# Side-chain swaps in a minibinder against PhoU

The target is the phosphate uptake regulator PhoU from Ignisphaera aggregans.

Target sequence: MTSDIVEPEIERVRLSLAEENIIEQIRNYMLRIHDVLQELETVLDDLFKDKRESARARLVKVYENFRSIYSTQSALARYVAKVSISISNGHYYLSMIDTLNSLTSGIHRLLLSLGLLSSARTSLGENTMLSLDTIVKQFREHTSHICVTLRLLVENPAKIPSTASMMEKSFDNMLFTLRTLYLDSNRVSQDPLLMNLLALLSALAHNLYDIGEKTVWLYAMRAP

Starting binder sequence: MSDFFSSDGSDEKFAFNLASRLINFLDDEDLDRLYEALERYEDSGGSPESLEDLKRVLMEFLA

Here is the predicted structure of the unmutated complex.
């Protein structure tokens, strides 16, 4: 009995080397998004404590770090486009890249909208500031779940149903926070900056959910 | 055309409101241009010169 190869019952579950590389590059990109969101939590903590100058200085650094991500996004998109024609489910990886691009664009707008909010000197209610702080923490937490799920796709796919459940709960929590923000804004006359920010936050929550769902679908499509 | 902005101190409010609305329609390059104008305004402490620069950048997006 040779132990050279064990092929037939494993092949349908295993990723190709090209697929593993795409997933790893997507995970590395999402880790950079995670770090931007983590720094943004600190910006909002400073704003909540009425430390406007500290928040502005930190936001400048966060923005500059975010700007460096665009070259990575472009390189990743070009790479996936090139290899997708040679792998099964290549169109699905292209779909993930499109959603990732939407997420990145949404974060760009979020950073700018927070910059405007910081500059406007408009007083926000304490509950509104707390909810803004909460939703950004929830975005970071969901991004962390996506990164774990992408790692598990390669290393231990059997655990993905557990992280899929966690991402579903995480999205429910984001929707609850967004509804709270919406209700608070309607009880107090809010300026247009906050209303536009709420729309951006809603779109971001859905982008994060969509990326998470697409990650789970990569597992589901390969299950026997 | 200059009716978008008044000289009575509400120009800052109108500029920020306009910028907020435009964010959804700008590409990443124009978002960067808006960010840089906003940072120059903040670095100057809200100088009249930097406010006029911010207003000019916003009007260019509308052209």
């Amino acid at each position: 009995m040779t132990s050279d190869i064990v092929e037939p019952e494993i092949e349908r579950v295993r990723l190709s080397l090209a697929e593993e590389n795409i997933i790893e590059q997507i995970r590395n990109y999402m880790l950079r998004i995670h770090d931007v969101l983590q720094e943004l939590e600190t910006v909002l903590d400073d704003l909540f404590k009425d430390k406007r100058e500290s928040a502005r200085a930190r936001l400048v650094k966060v923005y500059e770090n975010f700007r460096s991500i665009y070259s990575t996004q472009s390189a990743l998109a070009r790479y996936v486009a090139k290899v997708s024609i040679s792998i099964s489910n290549g169109h699905y990886y292209l779909s993930m890249i499109d959603t990732l691009n939407s997420l990145t664009s949404g974060i760009h707008r979020l950073l700018l909208s927070l910059g405007l909010l910081s500059s406007a000197r408009t007083s926000l209610g304490e509950n509104t500031m707390l909810s803004l702080d909460t939703i950004v923490k929830q975005f970071r937490e969901h991004t962390s779940h996506i990164c774990v799920t992408l790692r598990l796709l390669v290393e231990n796919p059997a655990k993905i149903p557990s992280t899929a459940s966690m991402m579903e709960k995480s999205f429910d929590n984001m929707l609850f926070t967004l509804r709270t923000l919406y209700l608070d804004s309607n009880r107090v006359s809010q300026d247009p900056l906050l209303m536009n920010l709420l729309a951006l936050l809603s779109a971001l929550a859905h982008n994060l959910y969509d990326i998470g769902e697409k990650t789970v679908w990569l597992y589901a499509m390969r299950a026997p | 055309m200059s009716d978008f902005f008044s000289s009575d101190g509400s120009d800052e409010k109108f500029a920020f409101n306009l910028a907020s609305r435009l964010i959804n329609f700008l590409d990443d390059e124009d978002l960067d241009r808006l960010y840089e104008a906003l940072e120059r305004y903040e670095d100057s402490g809200g100088s009249p010169e930097s406010l006029e620069d911010l207003k000019r950048v916003l009007m260019e997006f509308l052209a």

Every structure and every effect on binding described here came from computation, not from experiment.

## Step 1: I23V+D28A

In the prediction, I23V+D28A seemed not to matter for binding. The binder's I23 had rested against the target's R109, L112 and S113. Valine lost S113 but kept the others, along with a backbone hydrogen bond to R109. Alanine at 28 gave up hydrogen bonds to the target's Y70 and H108 while still touching Y70, and the binder's N24 settled against target L200. The lost contacts appeared dispensable, at least in this combination, and the starting design remained the current lead.

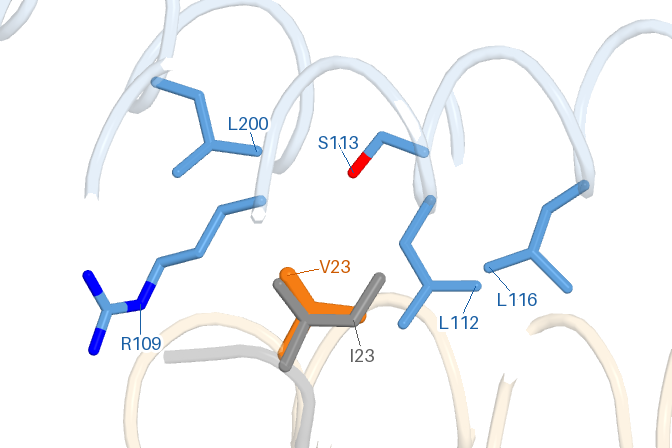
I23V beside target R109, L112, S113, L116 and L200, with the old side chain gray, the new one orange and the target's residues blue. In every panel, a dashed line is a polar contact in that particular model; the discussion ignores those that don't recur across predictions.

## Step 2: F16R

Predicted affinity after F16R stood far below that of the current lead. The binder's F16 had laid its ring against the target's L116, S119 and A120, whereas the arginine variant could not be placed reliably on the target. A flexible, charged side chain was probably a poor substitute on this largely nonpolar patch.

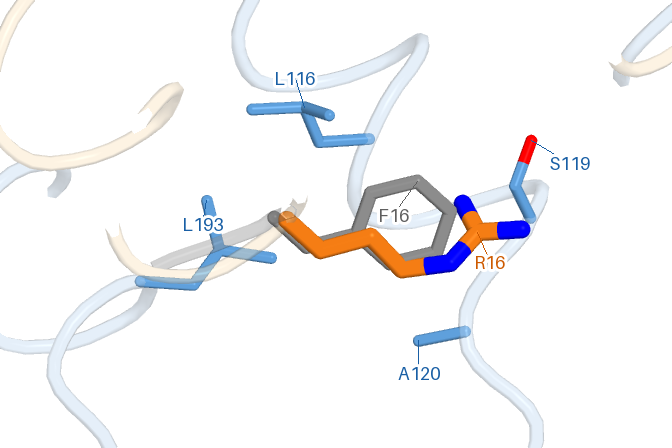
F16R with target L116, S119, A120 and L193.

## Step 3: D32E

Computed binding was essentially unaltered by D32E, and the current lead stayed. The longer acid kept the salt bridge to the target's R67 but lost hydrogen bonds to Y63 and H108. Elsewhere, binder D28 gained a hydrogen bond to target S105, and binder L31 slipped off target L112. The exact hydrogen-bond pattern here appeared flexible.

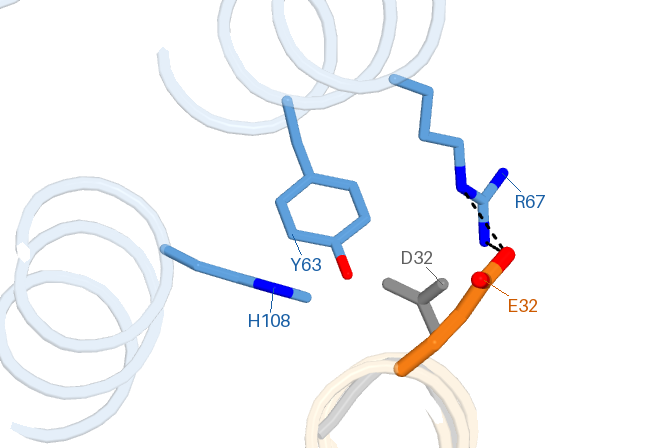
D32E with target Y63, R67 and H108.

## Step 4: F16D

F16D seemed to hurt modelled binding badly, leaving no dependable bound arrangement. Aspartate is short and charged, with little surface to cover the target's L116 and A120. Since both charges had now failed at binder position 16, the likely common cause was loss of the aromatic ring's nonpolar contact.

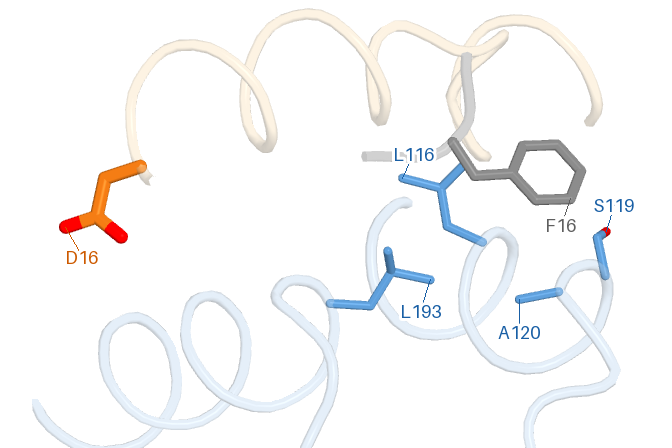
F16D laid onto the earlier design's pose, with target L116, S119, A120 and L193.

## Step 5: E39A

After E39A, expected affinity was about level with that of the current lead, which was retained. The binder's E39 had formed a salt bridge with the target's R56. Alanine made no lasting contact, and binder L31 again lost target L112. The bridge apparently contributed little, as often happens when water competes for both charges.

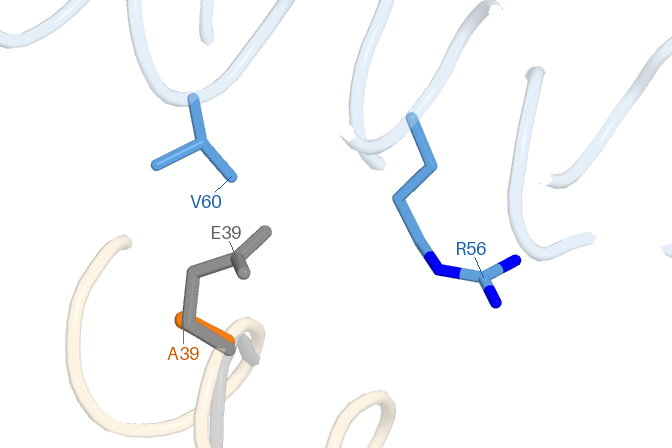
E39A with target R56 and V60.

## Step 6: I23K

The calculation gave much weaker binding for I23K and no trustworthy complex. Isoleucine had supplied a compact, nonpolar surface against the target's L112 and R109. Lysine would bring a positive charge next to that leucine and close to the positive arginine, which plausibly explains why it fared so differently from valine.

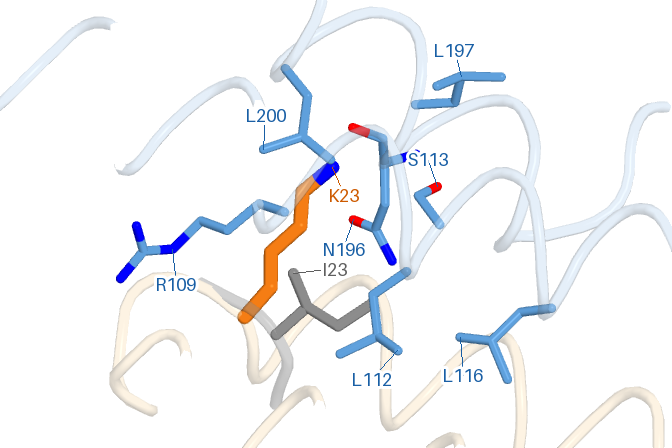
I23K laid onto the earlier design's pose, with target R109, L112, S113, L116, N196, L197 and L200.

## Step 7: N17M+N24E

N17M+N24E seemed to damage predicted binding severely. The binder's N17 had leaned on the target's P192, while its N24 only grazed R109, N196 and L200. With a longer nonpolar side chain at 17 and an acid at 24, the binder's placement became uncertain. Because the swaps came together, neither could be blamed individually.

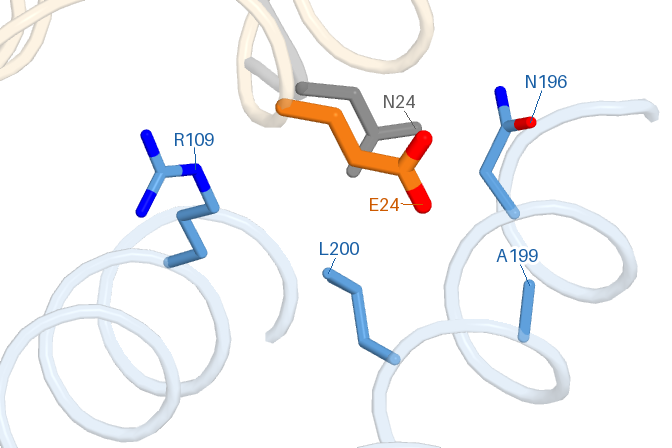
N24E laid onto the earlier design's pose, with target R109, N196, A199 and L200.

## Step 8: N24D

Modelled affinity after N24D fell far below that of the current lead, with no reliable docking. Aspartate is nearly the same shape as asparagine, so the new charge was the likely problem, perhaps because of the target's nearby L200. Yet an acid might have been expected to suit target R109, and the faint original contacts did not explain so large a loss.

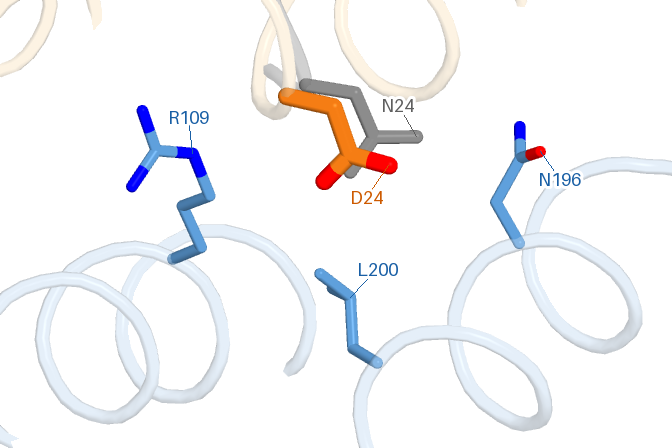
N24D laid onto the earlier design's pose, with target R109, N196 and L200.

## Step 9: S20E

Far weaker binding was computed for S20E. The binder's small S20 had nestled against the target's L193 and hydrogen-bonded to N196, but the glutamate variant found no convincing fit. Added bulk and an unpaired charge beside a leucine could both have been costly.

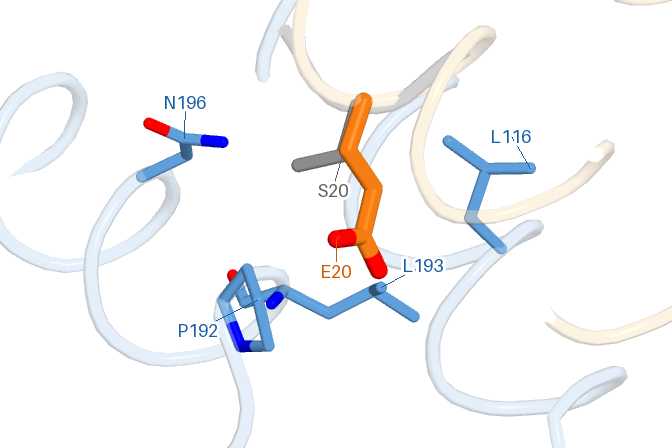
S20E laid onto the earlier design's pose, with target L116, P192, L193 and N196.

## Step 10: L34Y

L34Y seemed very harmful to binding in the model, which no longer settled on a complex. The binder's L34 had met the target's L112 in a simple leucine-to-leucine contact. Tyrosine's rigid ring and hydroxyl may have crowded that spot or disturbed the packing of the binder's own helices.

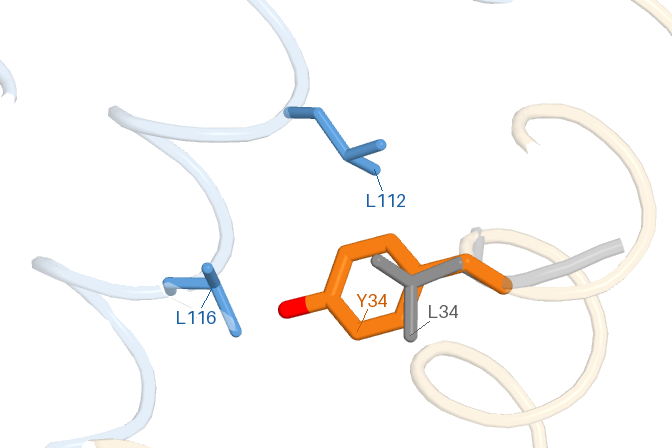
L34Y laid onto the earlier design's pose, with target L112 and L116.

## Step 11: L26K+D43E

With L26K+D43E, predicted affinity stood far beneath that of the current lead, and the bound geometry was unresolved. The binder's loop residue L26 had hydrogen-bonded through its backbone to the target's R109, and its D43 had formed a salt bridge with target R56. Lysine might have unsettled the loop or repelled R109, but the longer acid at 43 could not be ruled out.

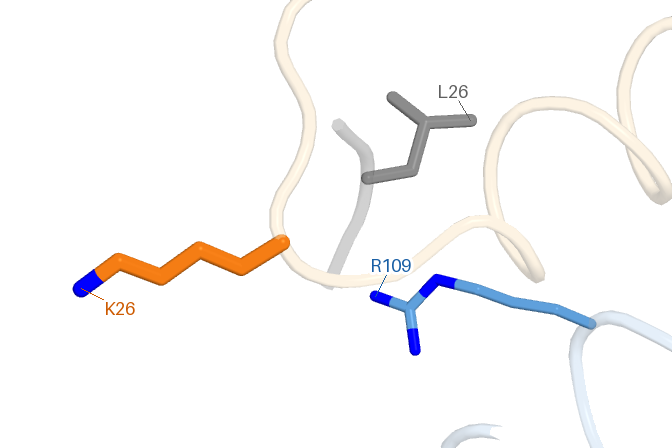
L26K laid onto the earlier design's pose, with target R109.

## Step 12: I23Y

Computed binding was much weaker for I23Y, again without a credible placement. Tyrosine is uncharged but considerably larger than the isoleucine that had fitted among the target's R109, L112 and S113. Taken with valine and lysine, it suggested that binder position 23 needed to be both nonpolar and compact.

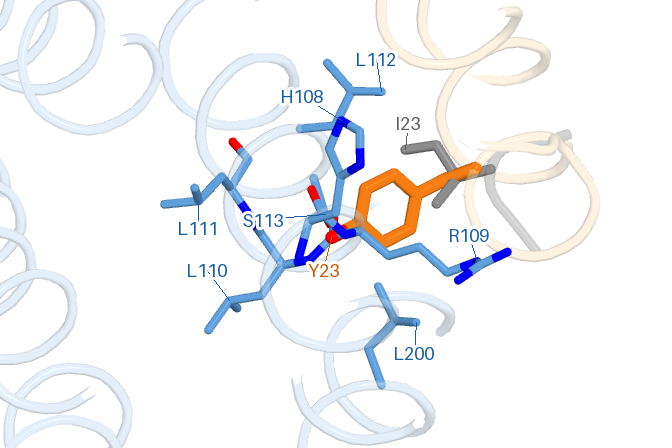
I23Y laid onto the earlier design's pose, with target H108, R109, L110, L111, L112, S113 and L200.

## Step 13: L31Q

L31Q seemed to undermine predicted binding heavily. The binder's L31 had lain against the target's H108, R109 and L112, and glutamine left the binding mode in doubt. The two side chains are broadly similar in size, so the likelier cost was burying a polar amide where leucine had needed no hydrogen-bond partners.

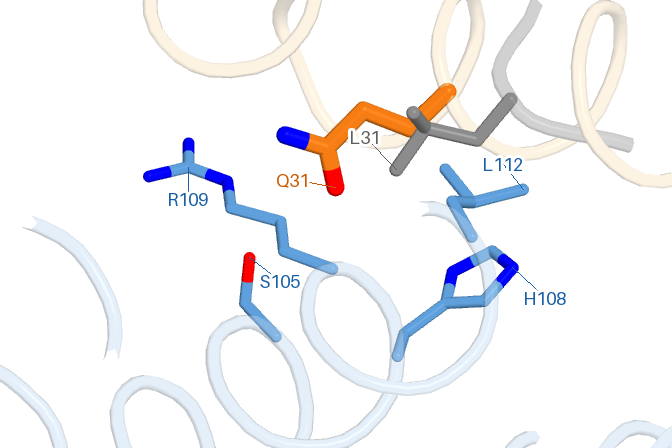
L31Q with target S105, H108, R109 and L112.

## Step 14: E39M

Expected affinity after E39M rose above that of the current lead, and the swap was carried forward. Methionine gave up the salt bridge to the target's R56 and only brushed R56 and V60, while binder F16 gained contact with target L193. Since alanine had been neutral, removing the charge was evidently not enough. Methionine's longer nonpolar reach may have helped, although such light contacts explained the gain only in part.

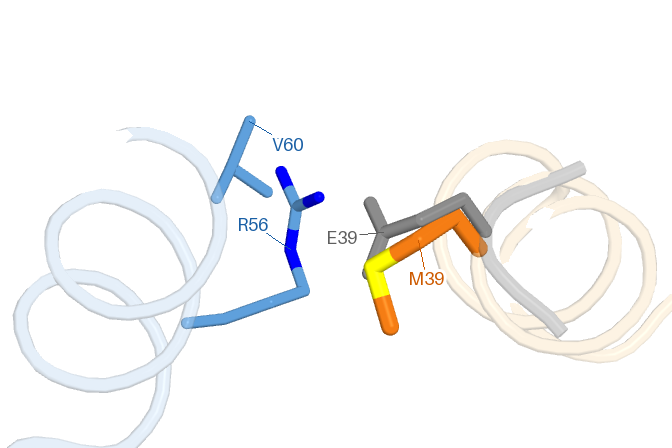
E39M with target R56 and V60.

## Step 15: S20L

Weaker binding was computed for S20L, so it was not kept. Leucine stayed against the target's L193, added S113 and L116, and hydrogen-bonded to N196 through its backbone. However, binder F16 lost target L193 and binder N17 lost target P192. The extra bulk probably nudged this helix away, so local gains came at the neighbors' expense.

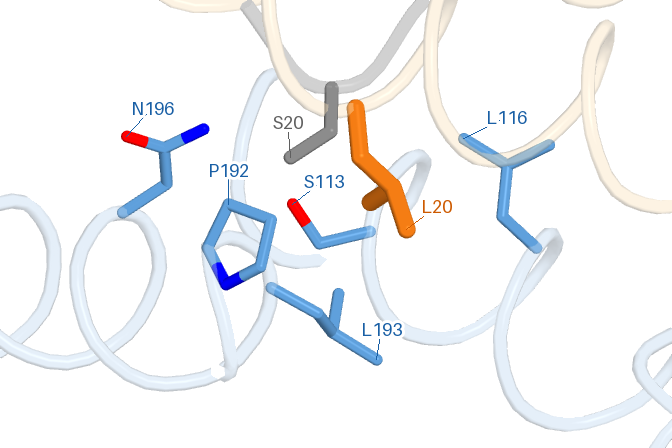
S20L with target S113, L116, P192, L193 and N196.

## Step 16: Y35W

Y35W seemed to help modelled binding and joined E39M in the current lead. The binder's Y35 had touched the target's Y63 and L112. Tryptophan kept both and extended to L59 and V60. Its broader ring system probably covered nonpolar surface that tyrosine had left unused.

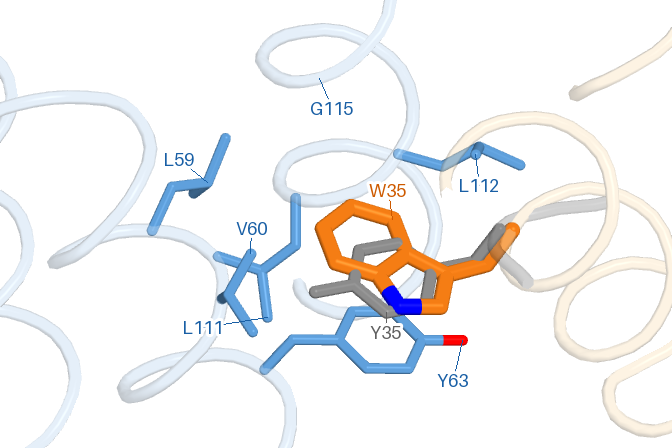
Y35W with target L59, V60, Y63, L111, L112 and G115.

## Step 17: N24Q+E42A

Predicted affinity after N24Q+E42A stood above that of the current lead, and both swaps were carried forward. Glutamine, longer than asparagine but still neutral, made firmer contact with the target's L200. Alanine at 42 lost glutamate's contact and hydrogen bond with target S119 but stayed against R56. Binder M39 now sat more closely against target R56 and V60, while binder I23 lost target S113. Improved nonpolar packing could explain the gain, but neither swap was tested alone.

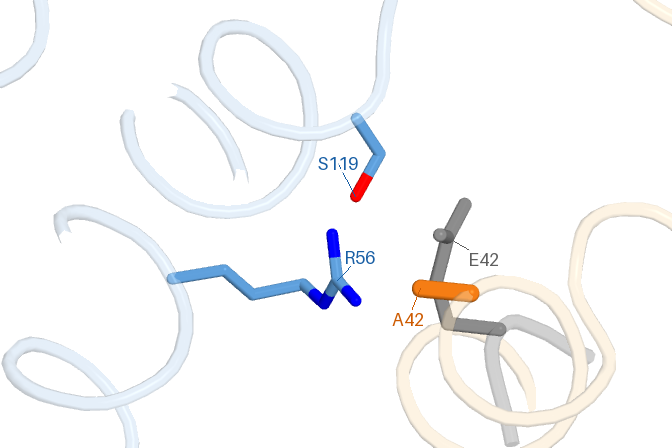
E42A with target R56 and S119.

## Step 18: F16Y+S20A

Binding was computed to be about the same with F16Y+S20A, and the current lead was kept. Tyrosine preserved the ring contact with the target's L116 and A120, lost S119, reached L193 and hydrogen-bonded to D191. Alanine touched target P192 and L193 and made a backbone hydrogen bond to N196, which also gained one from binder Q24. The new contacts brought no net benefit, but the pair fitted a preference for a ring at 16 and a small residue at 20.

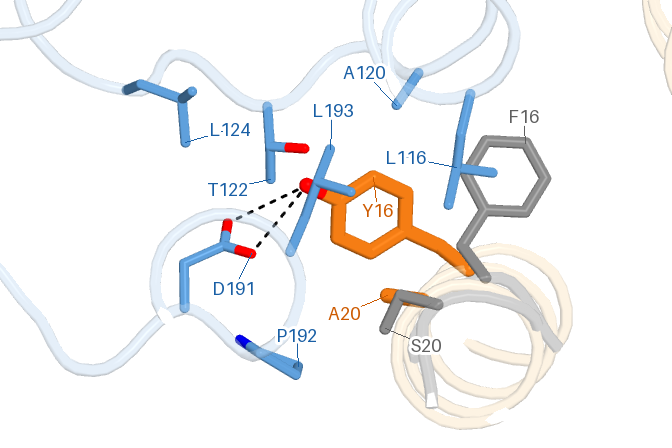
F16Y+S20A with target L116, A120, T122, L124, D191, P192 and L193.

## The final design

The best design carried N24Q+Y35W+E39M+E42A. Its complex was modelled with confidence, and it was predicted to bind far better than the starting design.

Final binder sequence: MSDFFSSDGSDEKFAFNLASRLIQFLDDEDLDRLWEALMRYADSGGSPESLEDLKRVLMEFLA

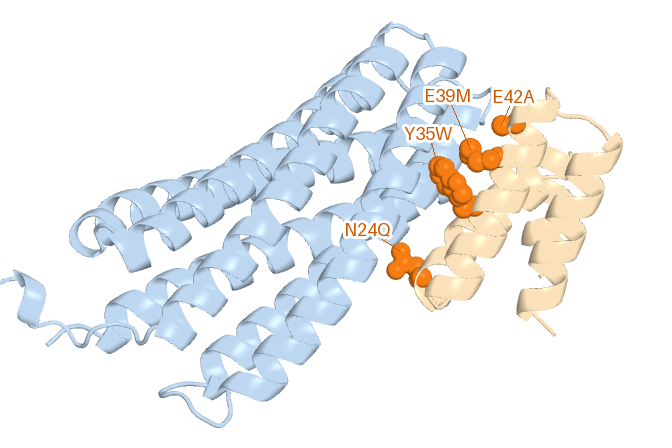
The whole final complex, with the target pale blue, the binder pale orange and the side chains that differ from the start as orange spheres.

## What the predictions favor against PhoU

The predictions favored a closely fitted nonpolar face over the target's L112 and L116. On the binder, that meant an aromatic ring at 16, a small residue at 20, a compact aliphatic side chain at 23, and leucines at 31 and 34. A19 and L38 also lay against target L116, but were never varied. Larger nonpolar surfaces were rewarded toward the target's L59 and V60, with tryptophan at binder position 35 and methionine at 39. Glutamine at 24 and alanine at 42 were favored as a pair.

Polar side-chain contacts appeared more negotiable. The final binder kept D28 and D32 against the target's Y63, R67, Y70 and H108, though variants missing some of those hydrogen bonds fared about as well. Backbone hydrogen bonds from binder I23 and L26 to target R109 also persisted.

The swaps to avoid, by these predictions, were charges at binder positions 16, 20 and 23, an acid at 24, a polar amide at 31, and added bulk at 20, 23 or 34.